Mutations in a nanobody modelled against a salmonid Sushi domain-containing protein

The target is a Sushi domain-containing protein from Salmonidae, possibly one domain of it: MKEIPLSVIIVLHIWSYGVKAQESGKGCQRPQLDNGFVDPEQNMYQDGMTLTYACDKGLKTPMEGWWGMITCENGRWSDTPLCTASRSCDAPPQVNHATVVQQYQNNFIDGSKVVYKCKRSYIMEGNADVVCLLGEWTSTPTCSHEALRKCRDNEFQCNNRRCIPTIWRCDKDDDCSDNSDEENCEYELPCHPIQVMKM

The starting nanobody, numbered sequentially rather than by an antibody scheme, is: EVQLVESGGGLVQAGGSLRLSCAASGSIFGRFLQRWYRQAPGKQRELVASIFNSGRTNYVDSVKGRFTISRDNAENTLYLQMNSLKPEDTAVYYCWDLIVRGTIRSYWGQGTQVTVSS

Folding the sequences together gives this model.
């Protein structure tokens, strides 16, 4: 009988922790899959289990091919299984102040990817990679001029229009580079001598 | 993480109407496709209606002309208007959201019961 190596013991120990934690929902339920089937067919899959899925006759997976593989990761599948008829997308959407970087293509079939790049001095929000999926393009990014960028709710807008976290305002550091984050602060009383302060 | 909560289910007589709502909370960045599914007792869950981020909609044949999927992006709420309800529409209705951020992830609501009496 072969001895069990230390690496196998460590794996089994980690597996035991995962099994005990599954009482609180670490396993995955059978994924919803329209027009396809999964293997193995189970109602519940343990954390770390892999399943394969395949599509009914005439259908395919979104990223090319006749089958896919997904893994249960702490109660969630690593990807969503989908089966669809192959469909082409129209030309990629136009995005203000952006261009598509990839080489010219005649058709944009299901699974095609395009990459957007903002013009110089524009800041991208969102994912630069946009994919043809189910005959539709995924969400495009937006490009906003860096000088006109609107700050998020948890950010302070400096006079030079730079955004910094609100918690950095009035911290006696010039985080804006124009000191506007240190203006109108109540950390000094006008009736008392001023202590040495950081500018 | 996205959380989906359905409401608006209940008991209604055949021929009546219901409007289901599905409120989304959490990060919906990368939302691509939303759907309503339903599951009758002892049956597999089935697709009812879909709406893409583009606004394009699809319906299963049995509900075409009776059901309308829509959404309010300002309120992050998905709707299913169900008219001319039939006893066959009796099921638990689930909303579903597909989000693409490098991987394709889906999220489910807990469901709302719709019961159509004859």
């Amino acid at each position: 009988m072969k001895e069990i190596p230390l690496s196998v013991i460590i794996v089994l120990h980690i597996w035991s922790y995962g099994v005990k934690a599954q009482e609180s929902g670490k396993g995955c339920q059978r994924p919803q899959l329209d027009n396809g089937f999964v293997d193995p067919e189970q109602n519940m899959y343990q954390d770390g289990m892999t399943l394969t899925y395949a599509c009914d006759k005439g259908l395919k997976t979104p990223m090319e091919g006749w089958w896919g593989m997904i893994t249960c990761e702490n109660g969630r599948w690593s990807d969503t299984p989908l089966c669809t008829a192959s469909r082409s997308c129209d030309a990629p959407p136009q995005v203000n102040h952006a261009t598509v970087v990839q080489q010219y293509q005649n058709n944009f079939i299901d699974g095609s990817k395009v990459v957007y790049k903002c013009k110089r001095s524009y800041i991208m929000e969102g994912n630069a990679d946009v994919v043809c999926l189910l005959g539709e393009w995924t969400s495009t990014p937006t490009c906003s001029h860096e000088a006109l960028r609107k700050c998020r709710d948890n950010e302070f807008q400096c006079n030079n229009r730079r955004c910094i976290p609100t918690i950095w305002r009035c911290d006696k550091d010039d985080d804006c580079s124009d000191n506007s984050d240190e203006e109108n602060c109540e950390y000094e009383l006008p009736c008392h001598p001023i202590q040495v302060m950081k500018m | 993480e996205v959380q989906l909560v359905e409401s608006g289910g209940g008991l209604v007589q055949a021929g009546g109407s219901l409007r289901l709502s599905c409120a989304a909370s959490g990060s919906i960045f990368g939302r691509f496709l939303q759907r309503w599914y339903r599951q009758a007792p002892g049956k597999q869950r089935e697709l009812v209606a879909s709406i893409f981020n583009s606004g394009r909609t699809n319906y299963v044949d049995s509900v075409k002309g009776r059901f309308t999927i829509s959404r309010d992006n300002a309120e992050n709420t998905l709707y299913l208007q169900m008219n001319s309800l039939k006893p066959e529409d009796t099921a638990v209705y689930y909303c579903w959201d597909l989000i693409v951020r490098g991987t394709i992830r889906s999220y489910w609501g807990q469901g709302t019961q719709v019961t159509v009496s004859s």

All structures and binding effects described here come from computed models of the complex, and none has been measured.

The first trial combines p.Gly30Pro and p.Phe52Gly. The binder's Gly30 grazes target Ser139, while Phe52, in CDR2, lies against target Leu134 and Glu136. Together the mutations sharply lower predicted affinity, and the variant finds no reliable binding position. Glycine removes the aromatic surface and proline restricts the CDR1 backbone, so either could be responsible.

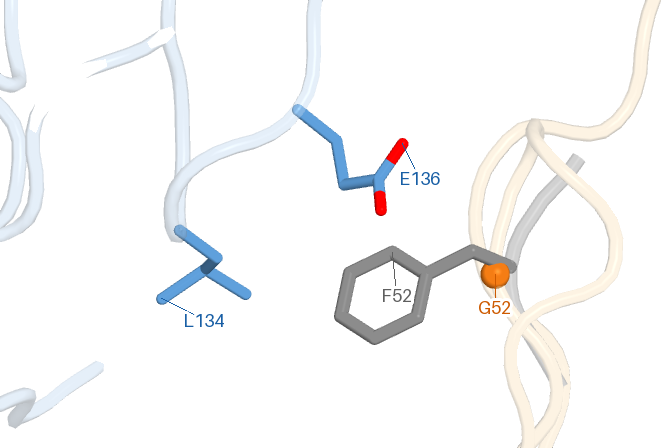
Position 52 with p.Phe52Gly, overlaid on the earlier pose near target Leu134 and Glu136, with the old side chain gray, the new one orange and target residues blue. Only one of the repeated predictions is pictured each time, with dashes for its possible hydrogen bonds; only those that persist from model to model count as bonds in the text.

The second trial introduces p.Phe29Ser, p.Arg101Asp and p.Thr103Ser. Phe29 rests on target Gly126; in CDR3, Arg101 has no stable partner and Thr103 only brushes target Ser78 and Asp79. This variant is predicted to bind about as tightly as the starting design, which is retained. Ser29 loses the Gly126 contact, Asp101 finds no lasting partner, and Ser103 behaves like threonine. The lost packing may matter little here, or another mutation may offset it.

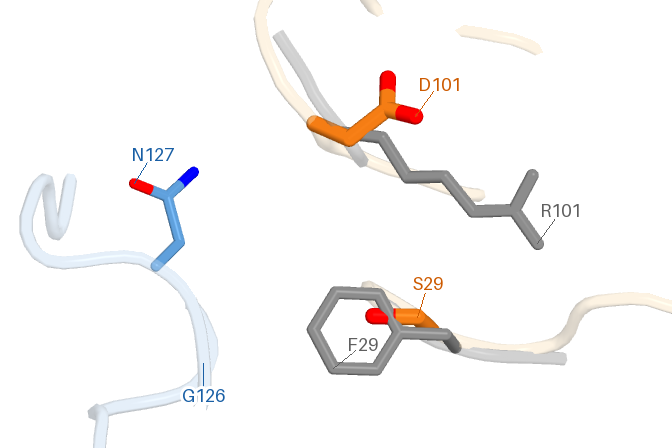
The mutations p.Phe29Ser and p.Arg101Asp, with target Gly126 and Asn127.

The third trial, p.Ser106Glu, changes a CDR3 serine that sits against target Thr80 and shares a hydrogen bond with it involving the backbone. With this mutation, the complex is expected to form less readily. No dependable arrangement of the two chains emerges, perhaps because a longer, charged side chain cannot fit so close to Thr80.

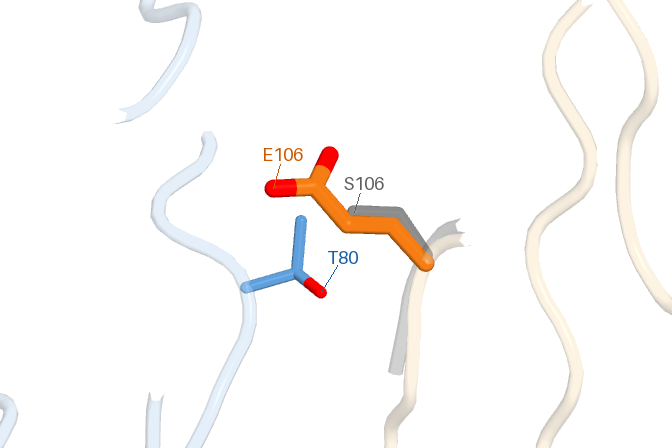
The mutation p.Ser106Glu, overlaid on the earlier pose beside target Thr80.

The fourth trial pairs p.Arg105Asn with p.Tyr107Phe. Both binder residues neighbour target Arg76: Arg105 brings a like charge close to it, and Tyr107 packs against it. Carrying both mutations, the nanobody is predicted to bind no differently, so neither is adopted. Asn105 lightly touches target Ser78 and Thr80, while Phe107 preserves the packing, for which a ring seems sufficient. Removing the repulsion brings no net gain in this combination.

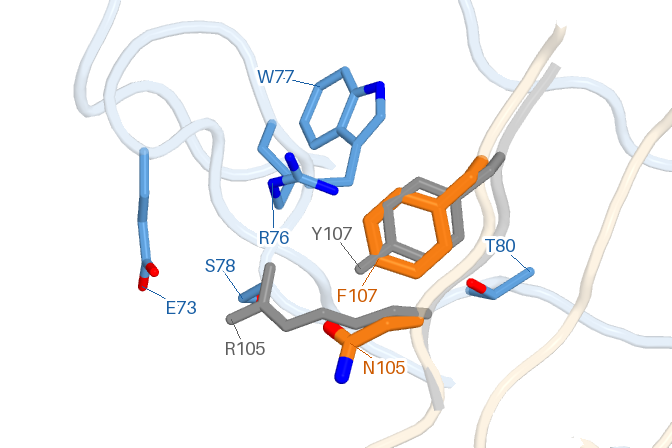
The mutations p.Arg105Asn and p.Tyr107Phe, with target Arg76, Trp77, Ser78 and Thr80.

In the fifth trial, p.Phe29Thr and p.Phe52His replace the rings that contact target Gly126 and target Leu134 and Glu136, respectively. Their effect is a large fall in computed affinity, with no convincing model of the complex. Histidine is smaller and more polar than phenylalanine and may suit Leu134 poorly. Both variants lacking Phe52 fare badly, although each carries a second mutation.

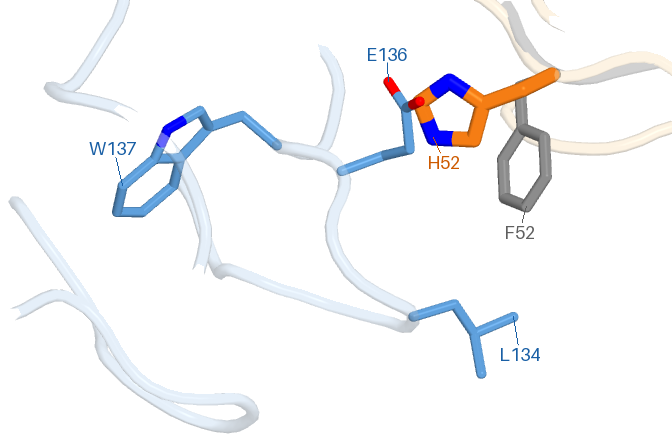
The mutation p.Phe52His, overlaid on the earlier pose near target Leu134, Glu136 and Trp137.

The sixth trial joins p.Phe32Lys to p.Arg105Leu. Phe32, in CDR1, nestles among target Leu133, Leu134, Glu136, Trp137 and Thr138, while Arg105 lies near target Arg76. The variant is predicted to bind far more loosely and cannot be placed with confidence. A charged, flexible lysine probably substitutes poorly for a ring on this partly hydrophobic patch, though Leu105 may contribute.

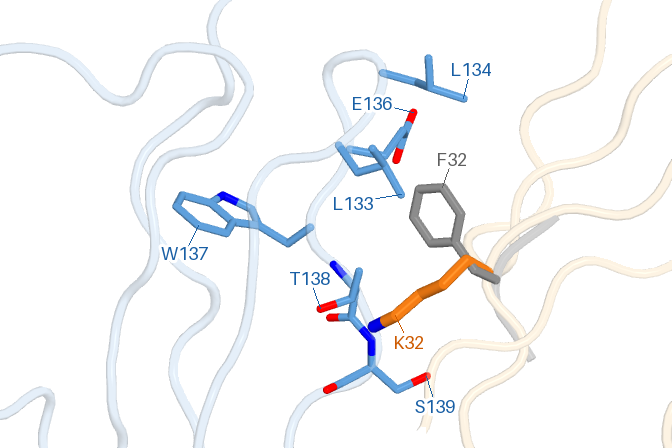
The mutation p.Phe32Lys, overlaid on the earlier pose among target Leu133, Leu134, Glu136, Trp137 and Thr138.

The seventh trial makes p.Ile28Leu, p.Asn58Asp and p.Arg101Asp, one in each CDR, at positions with no persistent target contact. The complex is expected to form more readily, and this variant becomes the best design so far. Leu28 and Asp58 remain out of steady contact, but Asp101 now hydrogen bonds to target Asn127, whose amide suits a carboxylate partner. That bond may help, yet the same mutation does not form it in the second trial, and the gain belongs to the three together.

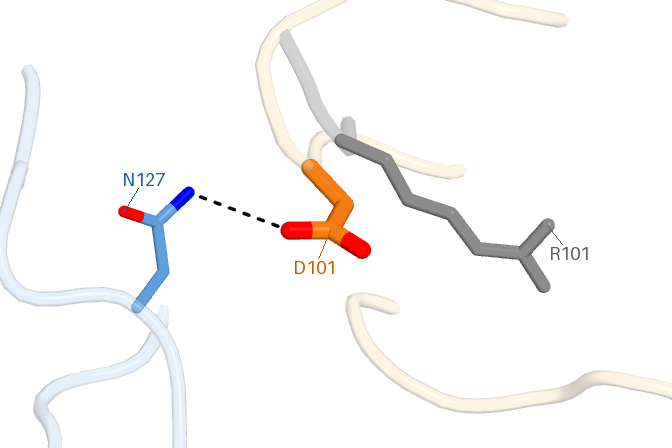
The mutation p.Arg101Asp, with target Asn127.

The eighth trial, p.Ser106Thr, adds a methyl group to a serine that now packs against target Thr80 and hydrogen bonds to it through both side chain and backbone. The resulting nanobody is probably a weaker binder than the best design so far. Thr106 still touches Thr80 but loses the hydrogen bonds; the binder's Leu98 also loses its packing there, and Ile104 a backbone hydrogen bond. As with glutamate, extra bulk appears to disturb a close fit.

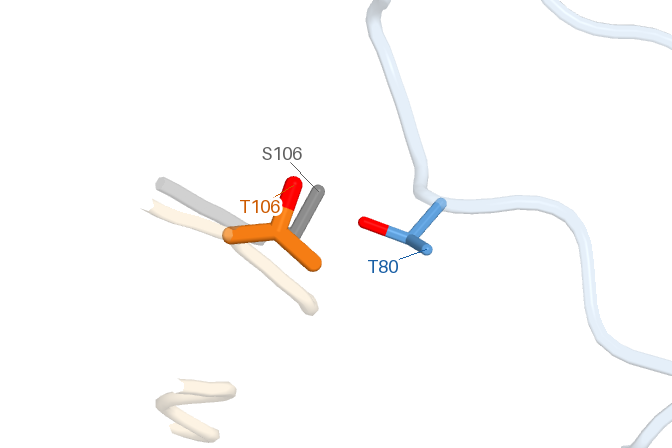
The mutation p.Ser106Thr, with target Thr80.

The ninth trial tests p.Arg105Asn alone. In the best design so far, Arg105 hydrogen bonds to the backbone of target Trp77 but remains close to the positive charge of target Arg76. The mutation raises predicted affinity and is carried forward. Asn105 merely skims target Arg76, Trp77 and Thr80, suggesting that relief from repulsion outweighs the lost bond. The neutral fourth trial may reflect its accompanying p.Tyr107Phe or its different background.

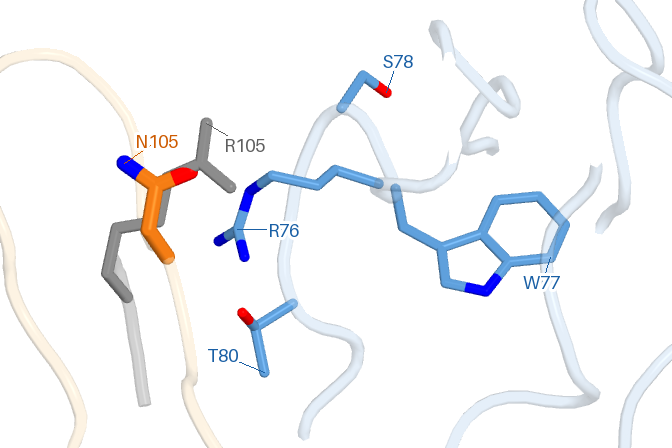
The mutation p.Arg105Asn, with target Arg76, Trp77, Ser78 and Thr80.

The tenth trial isolates p.Phe29Thr, at the ring resting on target Gly126. This variant is modelled to bind more loosely than the best design so far. Thr29 makes no lasting contact, and gains elsewhere, Arg56 packing on target Glu136 and Tyr107 hydrogen bonding to target Arg76, do not compensate. A broad ring plausibly suits the exposed backbone at a glycine, although serine is tolerated alongside other mutations in the second trial, so its value may depend on context.

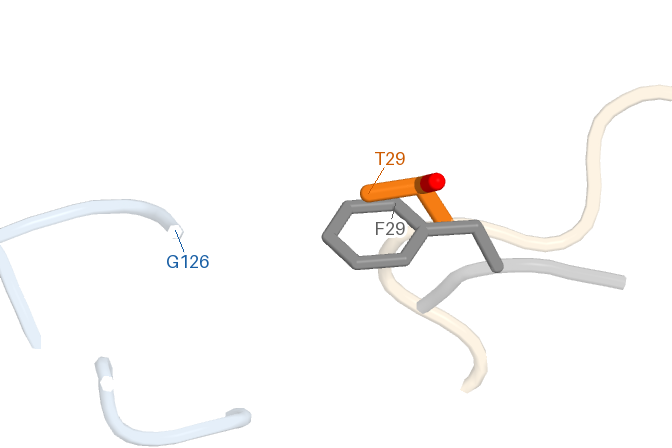
The mutation p.Phe29Thr, with target Gly126.

The eleventh trial enlarges three side chains through p.Phe32Trp, p.Leu33Phe and p.Ile104Phe. Phe32 contacts target Leu133, Glu136 and Thr138, and Leu33 just reaches target Leu134. Ile104 packs against target Thr80 and Leu133 and makes backbone hydrogen bonds with Asp79 and Thr80. After these changes, the complex is expected to form much less readily, and no trustworthy pose results. Crowding around Leu133 and Leu134 is plausible, but no single mutation can be blamed.

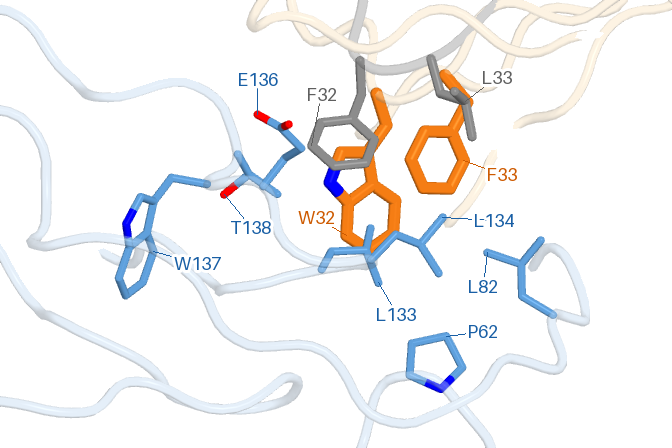
The mutations p.Phe32Trp and p.Leu33Phe, overlaid on the earlier pose near target Leu133, Leu134, Glu136 and Thr138.

The twelfth trial, p.Ser54Thr, alters a CDR2 residue that hydrogen bonds to target Glu136. The mutant is predicted to bind much like the best design so far and is not adopted. Thr54 keeps the bond and adds packing against Glu136, as does the binder's Arg56. The hydroxyl seems to be the useful feature, with the methyl group simply tolerated.

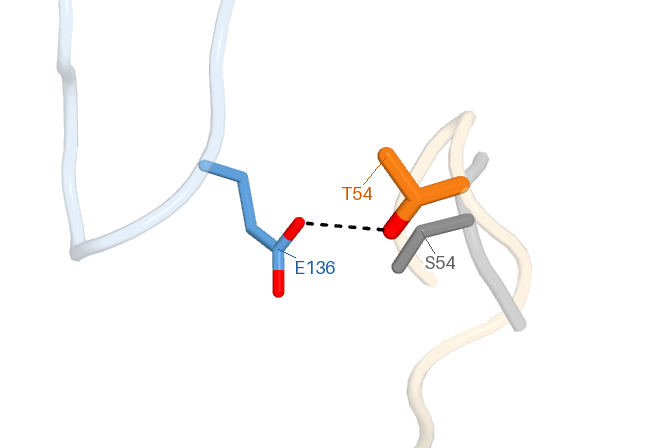
The mutation p.Ser54Thr, with target Glu136.

The thirteenth trial combines p.Gly30Tyr and p.Ile104Tyr. Gly30 lies at the edge of target Ser139, while Ile104 packs between target Thr80 and Leu133, its backbone bonded to Asp79 and Thr80. The pair greatly reduces computed affinity and leaves the binding position uncertain. A ring at 104 may disrupt the backbone pairing, consistent with the eleventh trial, but losing the flexibility of Gly30 could also be costly.

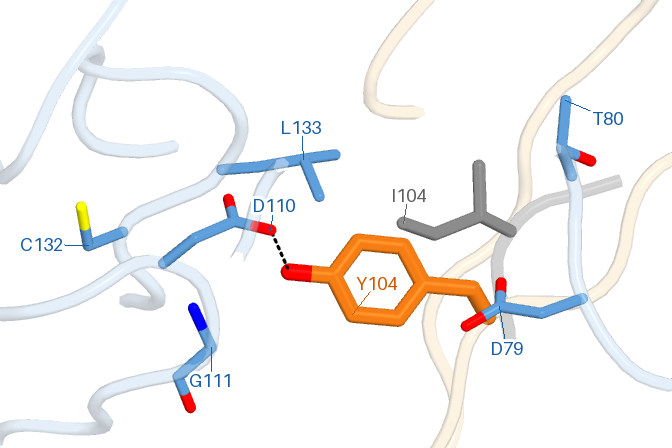
The mutation p.Ile104Tyr, with target Asp79, Thr80 and Leu133.

The fourteenth trial makes p.Ser106Arg. Ser106 retains its packing and hydrogen bonds with target Thr80 and now also has a backbone hydrogen bond with target Arg76. The variant is predicted to bind far more loosely, without a credible placement on the target. Arginine may be repelled by Arg76, but since acidic, neutral and basic replacements all do worse, limited space is the likelier common explanation.

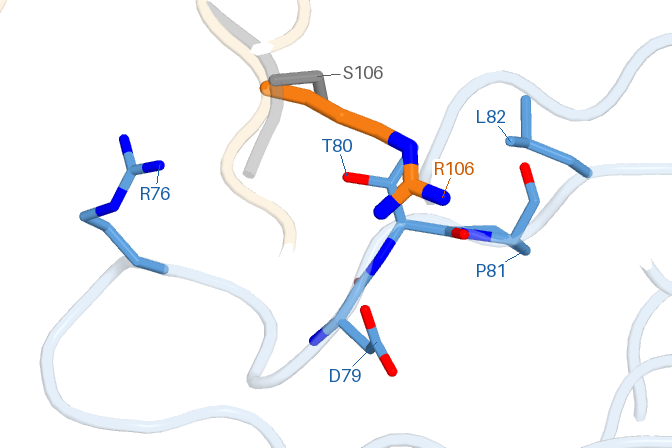
The mutation p.Ser106Arg, overlaid on the earlier pose near target Arg76, Asp79 and Thr80.

The fifteenth trial brings together p.Thr57Ile and p.Thr103Ser. Thr57, in CDR2, has no consistent target contact, and Thr103 only grazes target Ser78 and Asp79. With both mutations, the complex is expected to form more readily, and they are kept. Ile57 still has no steady partner and Ser103 makes the same faint contacts, so the contacts do not explain the gain.

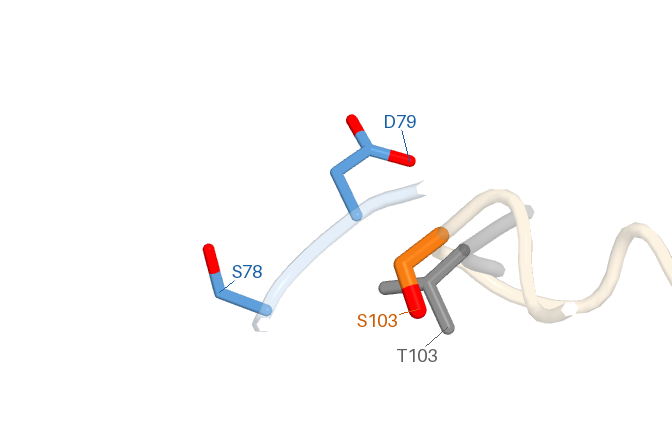
The mutation p.Thr103Ser, with target Ser78 and Asp79.

This variant is the best overall, carrying p.Ile28Leu, p.Thr57Ile, p.Asn58Asp, p.Arg101Asp, p.Thr103Ser and p.Arg105Asn. It is predicted to bind far better than the starting design, although its modelled interface is only moderately certain. Its sequence is: EVQLVESGGGLVQAGGSLRLSCAASGSLFGRFLQRWYRQAPGKQRELVASIFNSGRIDYVDSVKGRFTISRDNAENTLYLQMNSLKPEDTAVYYCWDLIVDGSINSYWGQGTQVTVSS

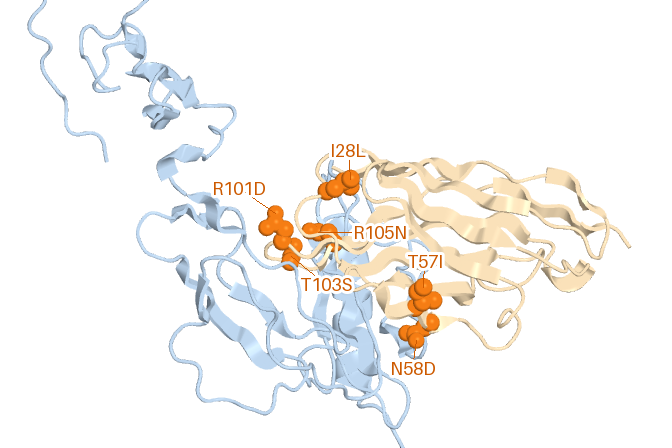
The whole final complex, with the target pale blue, the binder pale orange and side chains that differ from the start as orange spheres.

Against this target, the predictions favor preserving two closely fitted regions. Around target Thr80, the binder relies on Leu98, on the aliphatic side chain and backbone bonds of Ile104, and on the small, hydroxyl-bearing Ser106. Along target Leu133 to Thr138, it uses phenylalanines at 32 and 52 and Val100, while a hydroxyl at 54 and a salt bridge from Arg56 engage target Glu136. Additional contacts, never mutated here, join the binder's Arg35 and Tyr37 to target Asp34, and its Tyr37, Arg45 and Trp108 to target Gln32.

At the margins, the predictions favor a neutral asparagine at 105 and a ring at 107 beside target Arg76, phenylalanine at 29 over target Gly126 and, tentatively, aspartate at 101 facing target Asn127. They disfavor arginine at 105 and side chains larger than serine at 106. On evidence from combined mutations only, they also disfavor aromatic residues at 104, enlarging Leu33, and replacing Gly30, Phe32 or Phe52.